# Side-chain replacements in a minibinder against a Pseudomonas CdiI protein

The target is a CdiI immunity protein domain-containing protein from Pseudomonas.

Target sequence: MTKSSDMVVLRSLLFVFDIENTIDEAREEVIVSKDINADSELVELFDSLLKSDFLIFQSHEREWFIERISFYLGEGANFDEIFSRITTYFDDDVKDQRHFMRVLLSCLKRYQSEGAENS

Starting binder sequence: SVNLTEEEQENLDIYKPIVQKYSALYHEALASGSKDAAAEVLTEKDKVLDEKGLNRYRKIKKEVLRQ

Folding the sequences together gives this model.
Amino acid sequence: MTKSSDMVVLRSLLFVFDIENTIDEAREEVIVSKDINADSELVELFDSLLKSDFLIFQSHEREWFIERISFYLGEGANFDEIFSRITTYFDDDVKDQRHFMRVLLSCLKRYQSEGAENS
Amino acid sequence: SVNLTEEEQENLDIYKPIVQKYSALYHEALASGSKDAAAEVLTEKDKVLDEKGLNRYRKIKKEVLRQ
Repeated sequence: MTKSSDMVVLRSLLFVFDIENTIDEAREEVIVSKDINADSELVELFDSLLKSDFLIFQSHEREWFIERISFYLGEGANFDEIFSRITTYFDDDVKDQRHFMRVLLSCLKRYQSEGAENS
Repeated sequence: SVNLTEEEQENLDIYKPIVQKYSALYHEALASGSKDAAAEVLTEKDKVLDEKGLNRYRKIKKEVLRQ
């Protein structure tokens, strides 16, 4: 069995926003209603749509996401490998991909703290 | 409202069931709780879908959403 690259696995976490994700049409309206370049609105979007998917993973997998995003941010990654491969419902382009990922990382750390209490 | 050409509607009809299939497979993998299983579905999707036709599908869907 061939393991997917780190960036494919990280991209999969963002599939909730991908136009190819067809499971929940109500999600589309929530996504287009947010300014994803405004931090508070981006956090609301992660909380409402991404948090539940993240919490399905086991604790050690959740820690993997957190550690890998932190590592790539520390290495100066630009995340083009992720953002070039997704087509999102976002109304605007992501202006600063690294900042988007920093906000995501902050949210994931919070979810992990909350999820550890409930797992 | 969005007015689609006959060619654009044909593209949607061809690709919609394929996109829906992989979306369902992704959600089955996600429900198993394995990040690697979920990523593998996306890897397989990337291998089997014709990128030209899929890019047309994505563009059309985004135009419908922006109406």

All structures and binding effects here are computed predictions rather than measurements.

## 1. Binder position 58

With methionine in place of Arg58, the interface is predicted to be about as stable as that of the parent sequence, meaning the best design so far. In helix 3, arginine forms a salt bridge with target Glu20 and touches target Ile19 and Thr87. Methionine lies against Glu20 and Thr87, and this packing may offset the lost charge pair. Arg58 stays.

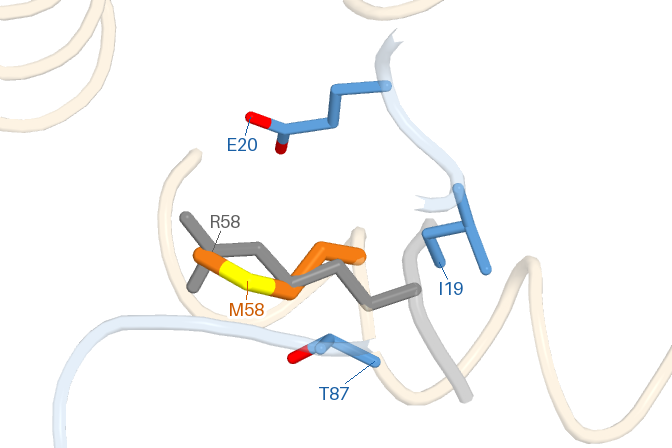
Methionine (orange) in place of binder Arg58 (gray), with target Ile19, Glu20 and Thr87 in blue. Throughout, dashed lines are the polar contacts of just the one model drawn; the text counts only contacts that most of the models share.

## 2. Binder position 66

Histidine in place of Arg66 is expected to leave binding much the same. Arginine hydrogen-bonds to the backbone of target Asp91, and histidine both bonds to and rests on that loop residue, apparently an even exchange. Arg66 is kept.

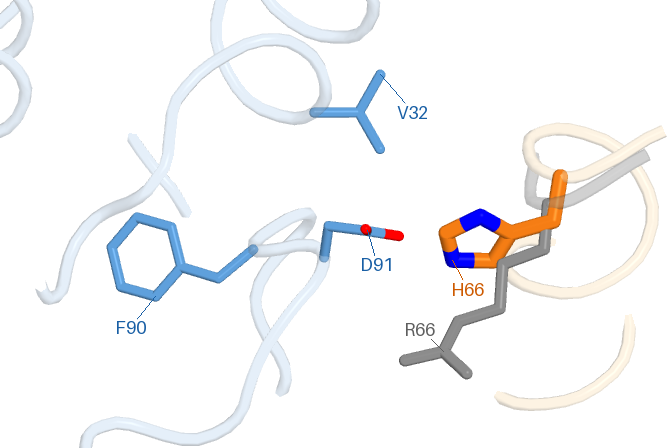
Histidine in place of binder Arg66, with target Val32, Phe90 and Asp91.

## 3. Binder position 42

The design with tryptophan in place of Leu42 and the parent sequence are predicted to bind about equally. From helix 2, the larger ring keeps leucine's contacts with target Ser12 and Phe15 and reaches Glu20. Small losses elsewhere, such as binder Ala39 leaving target Val8, may cancel the gain. Leu42 remains.

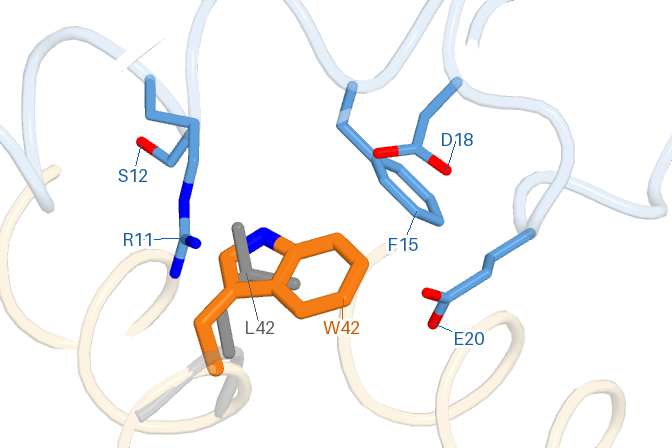
Tryptophan in place of binder Leu42, with target Ser12, Phe15 and Glu20.

## 4. Binder position 40

With threonine in place of Glu40, the modelled interface is about as stable as before. This helix 2 glutamate only grazes target Thr2 and Ser4, and threonine makes no lasting contact, so there is probably little to lose. Binder Thr43 gives up its hydrogen bond to target Ser4 at no evident cost. Glu40 stays.

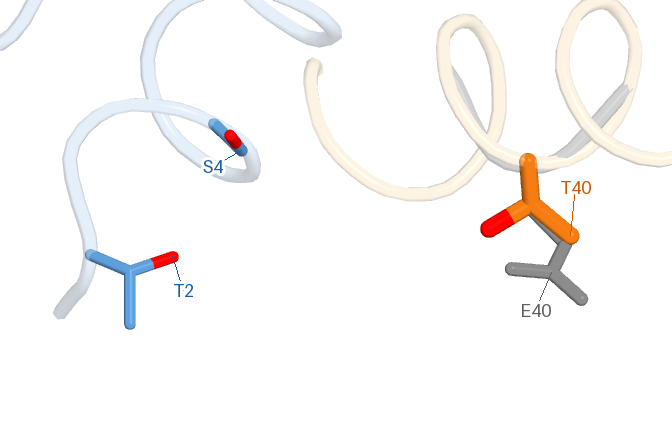
Threonine in place of binder Glu40, with target Thr2 and Ser4.

## 5. Binder position 65

Isoleucine in place of Leu65 makes little difference to predicted binding. Leucine, late in helix 3, rests against target Val32 and Tyr89, while its isomer reaches only Tyr89. The Val32 contact therefore seems dispensable. Leu65 is retained.

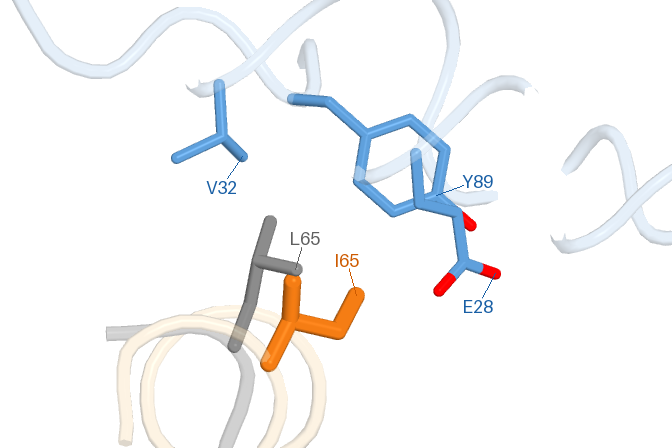
Isoleucine in place of binder Leu65, with target Glu28, Val32 and Tyr89.

## 6. Binder position 30

Set against the parent sequence, the design with isoleucine in place of Leu30 has similar computed affinity. This helix 1 position still meets target Asp53 and Phe57 but loses Ile56. A nonpolar side chain of the same size appears to serve despite its different branching. Leu30 stays.

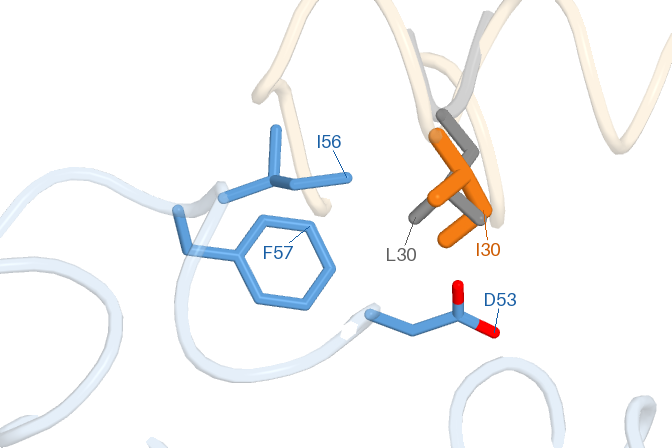
Isoleucine in place of binder Leu30, with target Asp53, Ile56 and Phe57.

## 7. Binder position 33

With leucine in place of Gly33, the interface is predicted to be far less stable. The glycine sits in a loop that skims target Ile56, Phe57, Gln58 and Glu61. The new design cannot be placed reliably on the target, so its contacts cannot be read. Glycine allows backbone angles that other residues resist, and the loop may need them. Gly33 is kept.

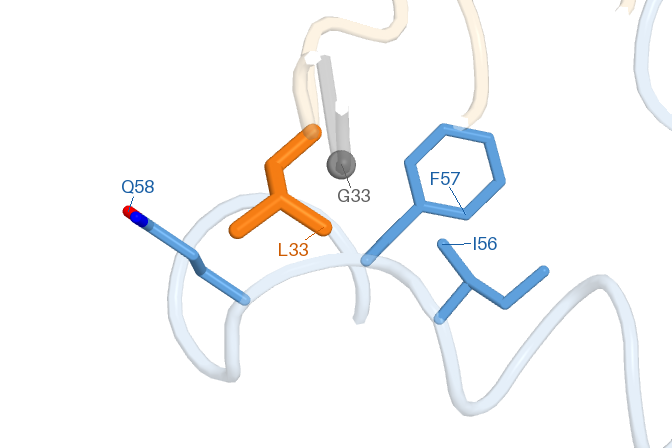
Leucine in place of binder Gly33, with target Ile56, Phe57 and Gln58.

## 8. Binder position 33

Tryptophan in place of Gly33 makes the binder bind worse in the prediction, although its ring settles against target Ile56, which glycine hardly reaches. Tryptophan is bigger than leucine yet costs less, so bulk alone is an unlikely explanation. Both may strain the loop, with the ring's contact partly compensating. Gly33 again stays.

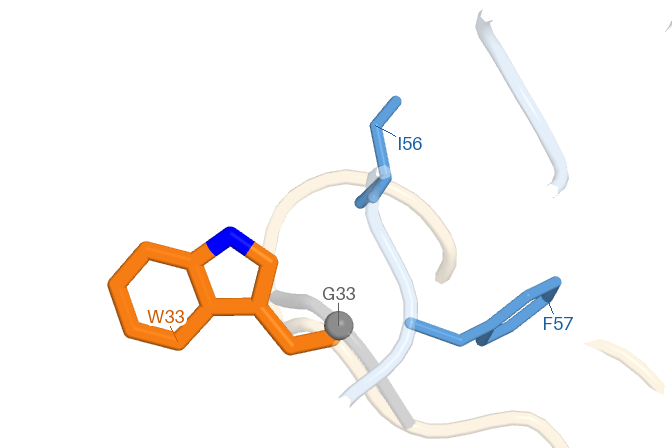
Tryptophan in place of binder Gly33, with target Ile56 and Phe57.

## 9. Binder position 31

The design with glycine in place of Ala31 is predicted to bind tighter than the parent sequence. Either residue only brushes target Ile56 from helix 1, while distant binder Leu65 shifts from target Val32 to Ile19. These contacts do not clearly explain the gain, though extra flexibility near the loop might. Gly31 is carried forward.

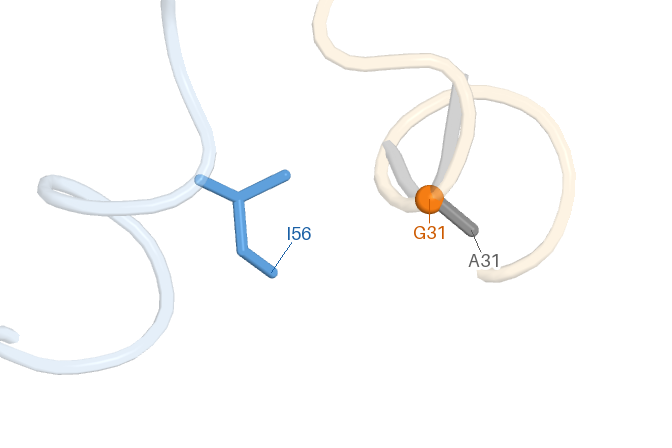
Glycine in place of binder Ala31, with target Ile56.

## 10. Binder position 26

With methionine in place of Tyr26, the modelled interface is more stable. Tyrosine, in helix 1, hydrogen-bonds to the backbone of target Ser12 and leans on Phe15. Methionine gives up the bond and nestles against both. Binder Leu30 moves from target Asp53 and Ile56 to Phe15, and binder Leu42 gains target Val8. A flexible nonpolar chain may let this patch fit more closely than a rigid ring does. Met26 joins Gly31 in the parent sequence.

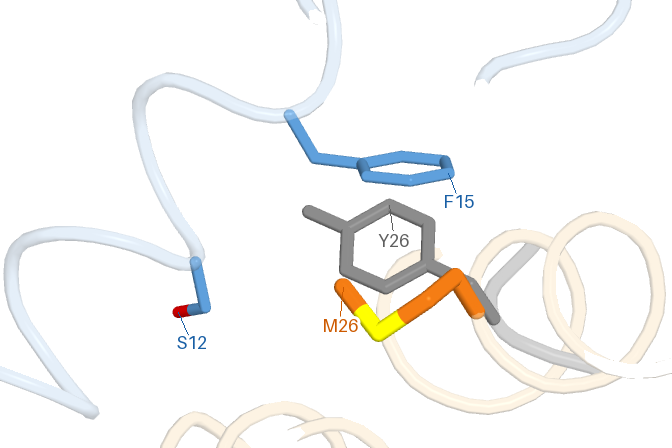
Methionine in place of binder Tyr26, with target Ser12 and Phe15.

## 11. Binder position 30

Phenylalanine in place of Leu30 leaves expected binding about the same. Leucine now touches target Phe15, whereas the aromatic ring meets target Asp53 and Phe57. One patch of packing seems to substitute for another, consistent with the earlier tolerance of isoleucine. Leu30 remains.

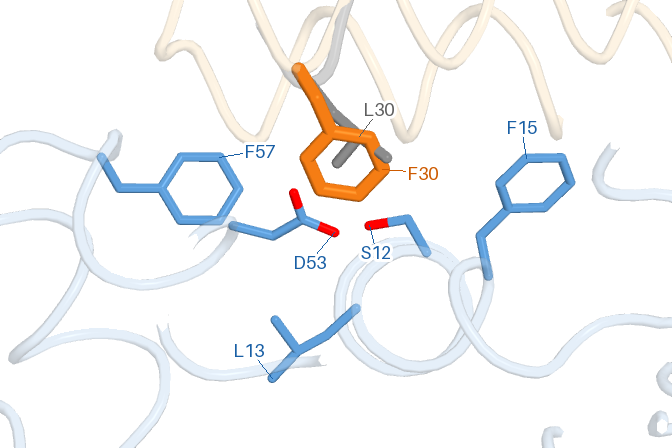
Phenylalanine in place of binder Leu30, with target Phe15, Asp53 and Phe57.

## 12. Binder position 19

The design with isoleucine in place of Val19 roughly matches the parent sequence in predicted affinity. Both branched, nonpolar side chains lie against target Glu20 from helix 1, and the extra carbon finds no new partner. Val19 stays.

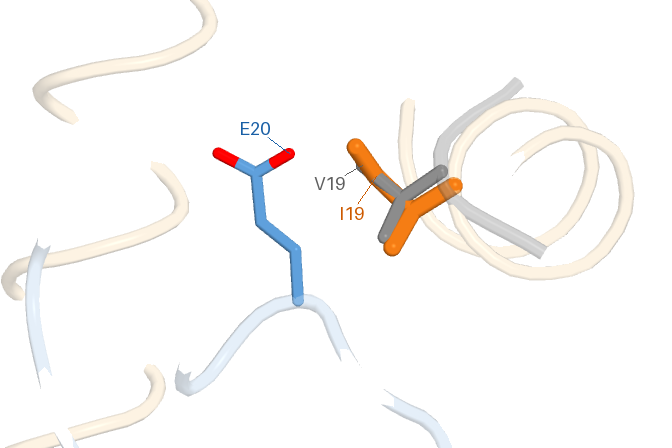
Isoleucine in place of binder Val19, with target Glu20.

## 13. Binder position 61

With leucine in place of Lys61, the interface is computed to be less stable. This helix 3 lysine rests on target Ile19 and hydrogen-bonds to its backbone. Leucine preserves the packing, but its side chain has no hydrogen-bond donor. The contacts alone cannot establish that this loss causes the decline. Lys61 is kept.

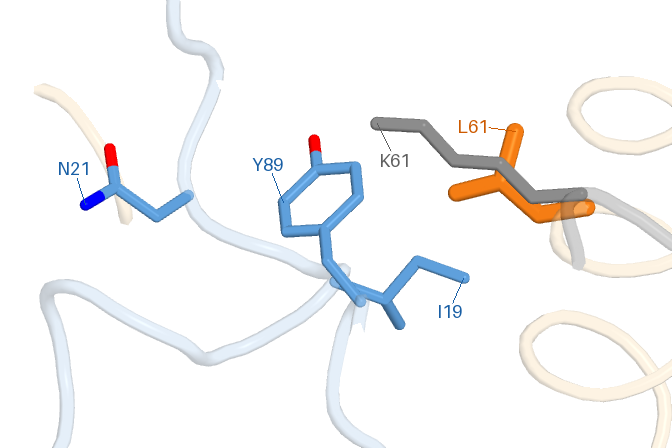
Leucine in place of binder Lys61, with target Ile19, Asn21 and Tyr89.

## 14. Binder position 42

Isoleucine in place of Leu42 has little effect on predicted binding. Both isomers sit against Val8, Arg11 and Ser12 on a target helix. Together with the tryptophan design, this suggests that the site accepts various hydrophobic shapes. Leu42 stays.

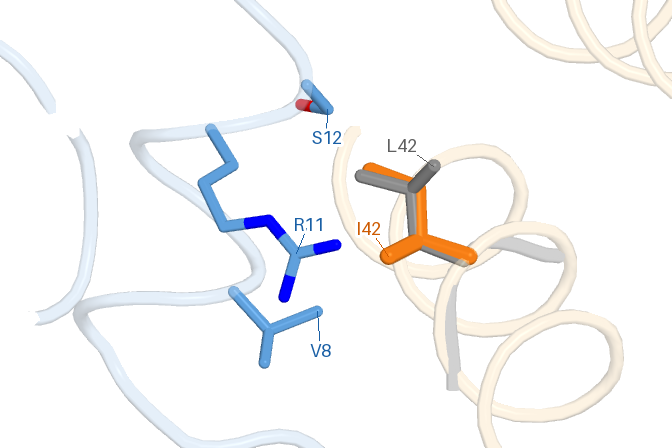
Isoleucine in place of binder Leu42, with target Val8, Arg11 and Ser12.

## 15. Binder position 52

Compared with the parent sequence, the design with leucine in place of Lys52 is expected to bind tighter. Neither residue makes sustained contact with the target from this helix 2 position. Elsewhere, binder Tyr15 gains packing and a hydrogen bond with target Glu20, and binder Ser23 bonds to target Asn21. Binder Lys45 no longer sits near the like charge of target Arg11, though some packing on target Ile19 and Glu20 is lost. The benefit is presumably indirect, perhaps through how the helices settle. Leu52 is carried forward.

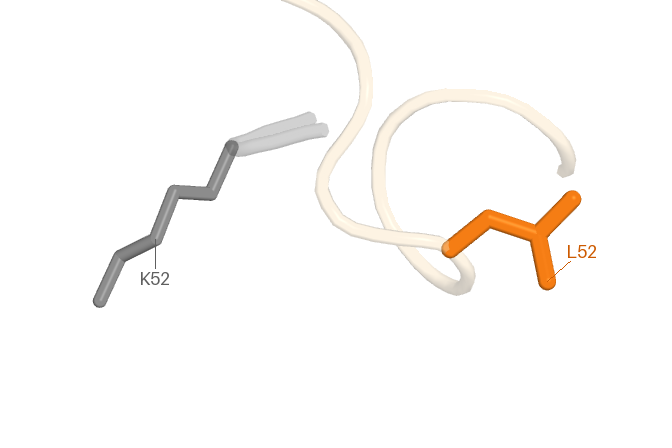
Leucine in place of binder Lys52, with the previous binder overlaid on the new pose and no target residue near enough to draw.

## 16. Binder position 61

With tryptophan in place of Lys61, predicted interface stability is about unchanged. The ring loses the backbone hydrogen bond to target Ile19 and scarcely meets that residue, while binder Arg66 gains a salt bridge with target Asp91. The hydrogen bond thus seems nonessential, and the new bridge may provide compensation that the leucine design lacks. Lys61 remains.

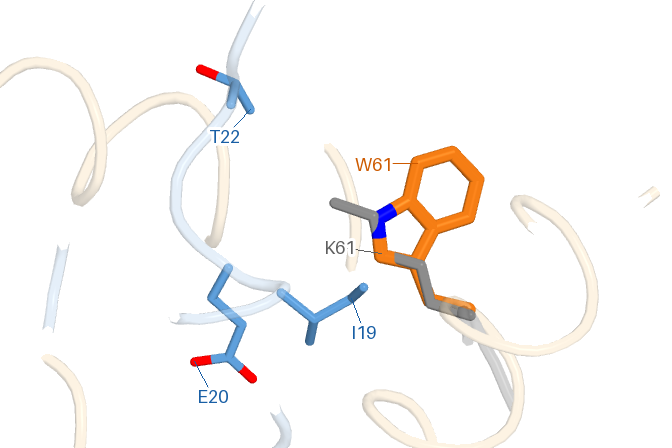
Tryptophan in place of binder Lys61, with target Ile19, Glu20 and Thr22.

## 17. Binder position 39

Threonine in place of Ala39 makes predicted binding far worse. Both residues contact target Val8 and Val9 from helix 2, but other interactions suffer. Binder Lys35 loses its salt bridge to target Glu61, binder Leu42 leaves target Val8, and binder Ser23 loses its bond to target Asn21. A branched, partly polar side chain probably disturbs a close fit that suits alanine's methyl group. Ala39 stays.

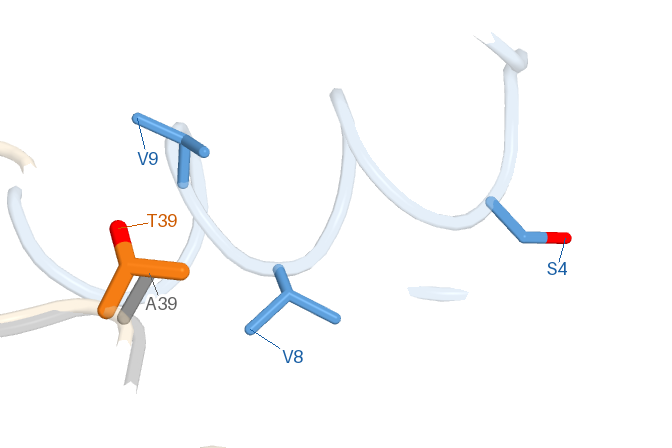
Threonine in place of binder Ala39, with target Ser4, Val8 and Val9.

## 18. Binder position 19

The design with asparagine in place of Val19 is predicted to bind far more weakly than the parent sequence. Asparagine still touches target Glu20 and even bonds to its backbone. However, binder Tyr15 stops packing there, binder Ser23 loses its bond to target Asn21, and binder Arg58 comes near the like charge of target Arg11. Since isoleucine is tolerated, nonpolar character probably matters, and a new hydrogen bond may not repay stripping water from an amide. Val19 is kept.

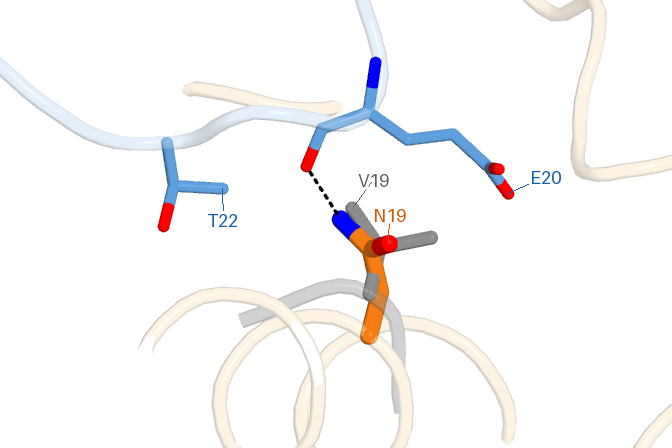
Asparagine in place of binder Val19, with target Glu20 and Thr22.

## 19. Binder position 35

With isoleucine in place of Lys35, the modelled interface is about as stable as before. This helix 2 position keeps its packing with target Val9, Phe57, Glu61 and Phe65, but loses Trp64 and the salt bridge and hydrogen bond to Glu61. Binder Asp36 also ceases to crowd that glutamate's negative charge, which may balance the losses. Lys35 stays.

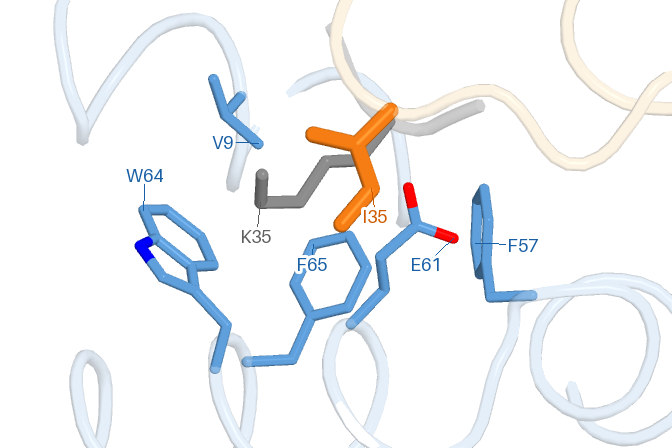
Isoleucine in place of binder Lys35, with target Val9, Phe57, Glu61, Trp64 and Phe65.

## The resulting binder

The best design is design 15, with methionine in place of Tyr26, glycine in place of Ala31 and leucine in place of Lys52. It is predicted to bind far better than the starting sequence, and its interface is modelled with confidence.

Final binder sequence: SVNLTEEEQENLDIYKPIVQKYSALMHEALGSGSKDAAAEVLTEKDKVLDELGLNRYRKIKKEVLRQ

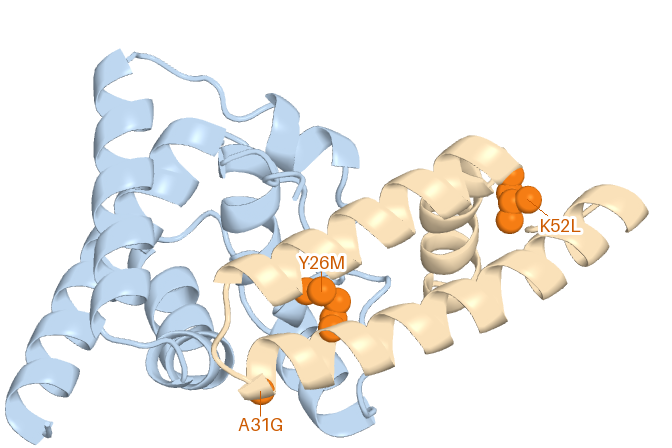
The whole final complex, with the target pale blue, the binder pale orange and the side chains that differ from the start as orange spheres.

## What this target wants from a binder

Against the target's helical surface of Val8, Val9, Ser12 and Phe15, the predictions favor nonpolar binder side chains: flexible methionine at 26, small alanine at 39, and larger hydrophobic residues at 30 and 42, where shape is less critical. Binder position 35 seems to need packing against target Phe57 and Phe65 more than it needs a charge.

At the target loop from Ile19 to Thr22, they favor valine or isoleucine at binder position 19. Around it, binder Tyr15, Ser23, His27 and Lys61 supply hydrogen bonds, while binder Lys45 and Arg58 pair with target Glu20, although methionine also serves at 58. Binder Asp46 and Asp50 pair with target Arg11 and Arg85, but no replacement tests their importance.

At or beyond the interface edge, the predictions favor glycine at binder positions 31 and 33 and leucine at 52. They argue against leucine or tryptophan at 33, threonine at 39, asparagine at 19 and leucine at 61.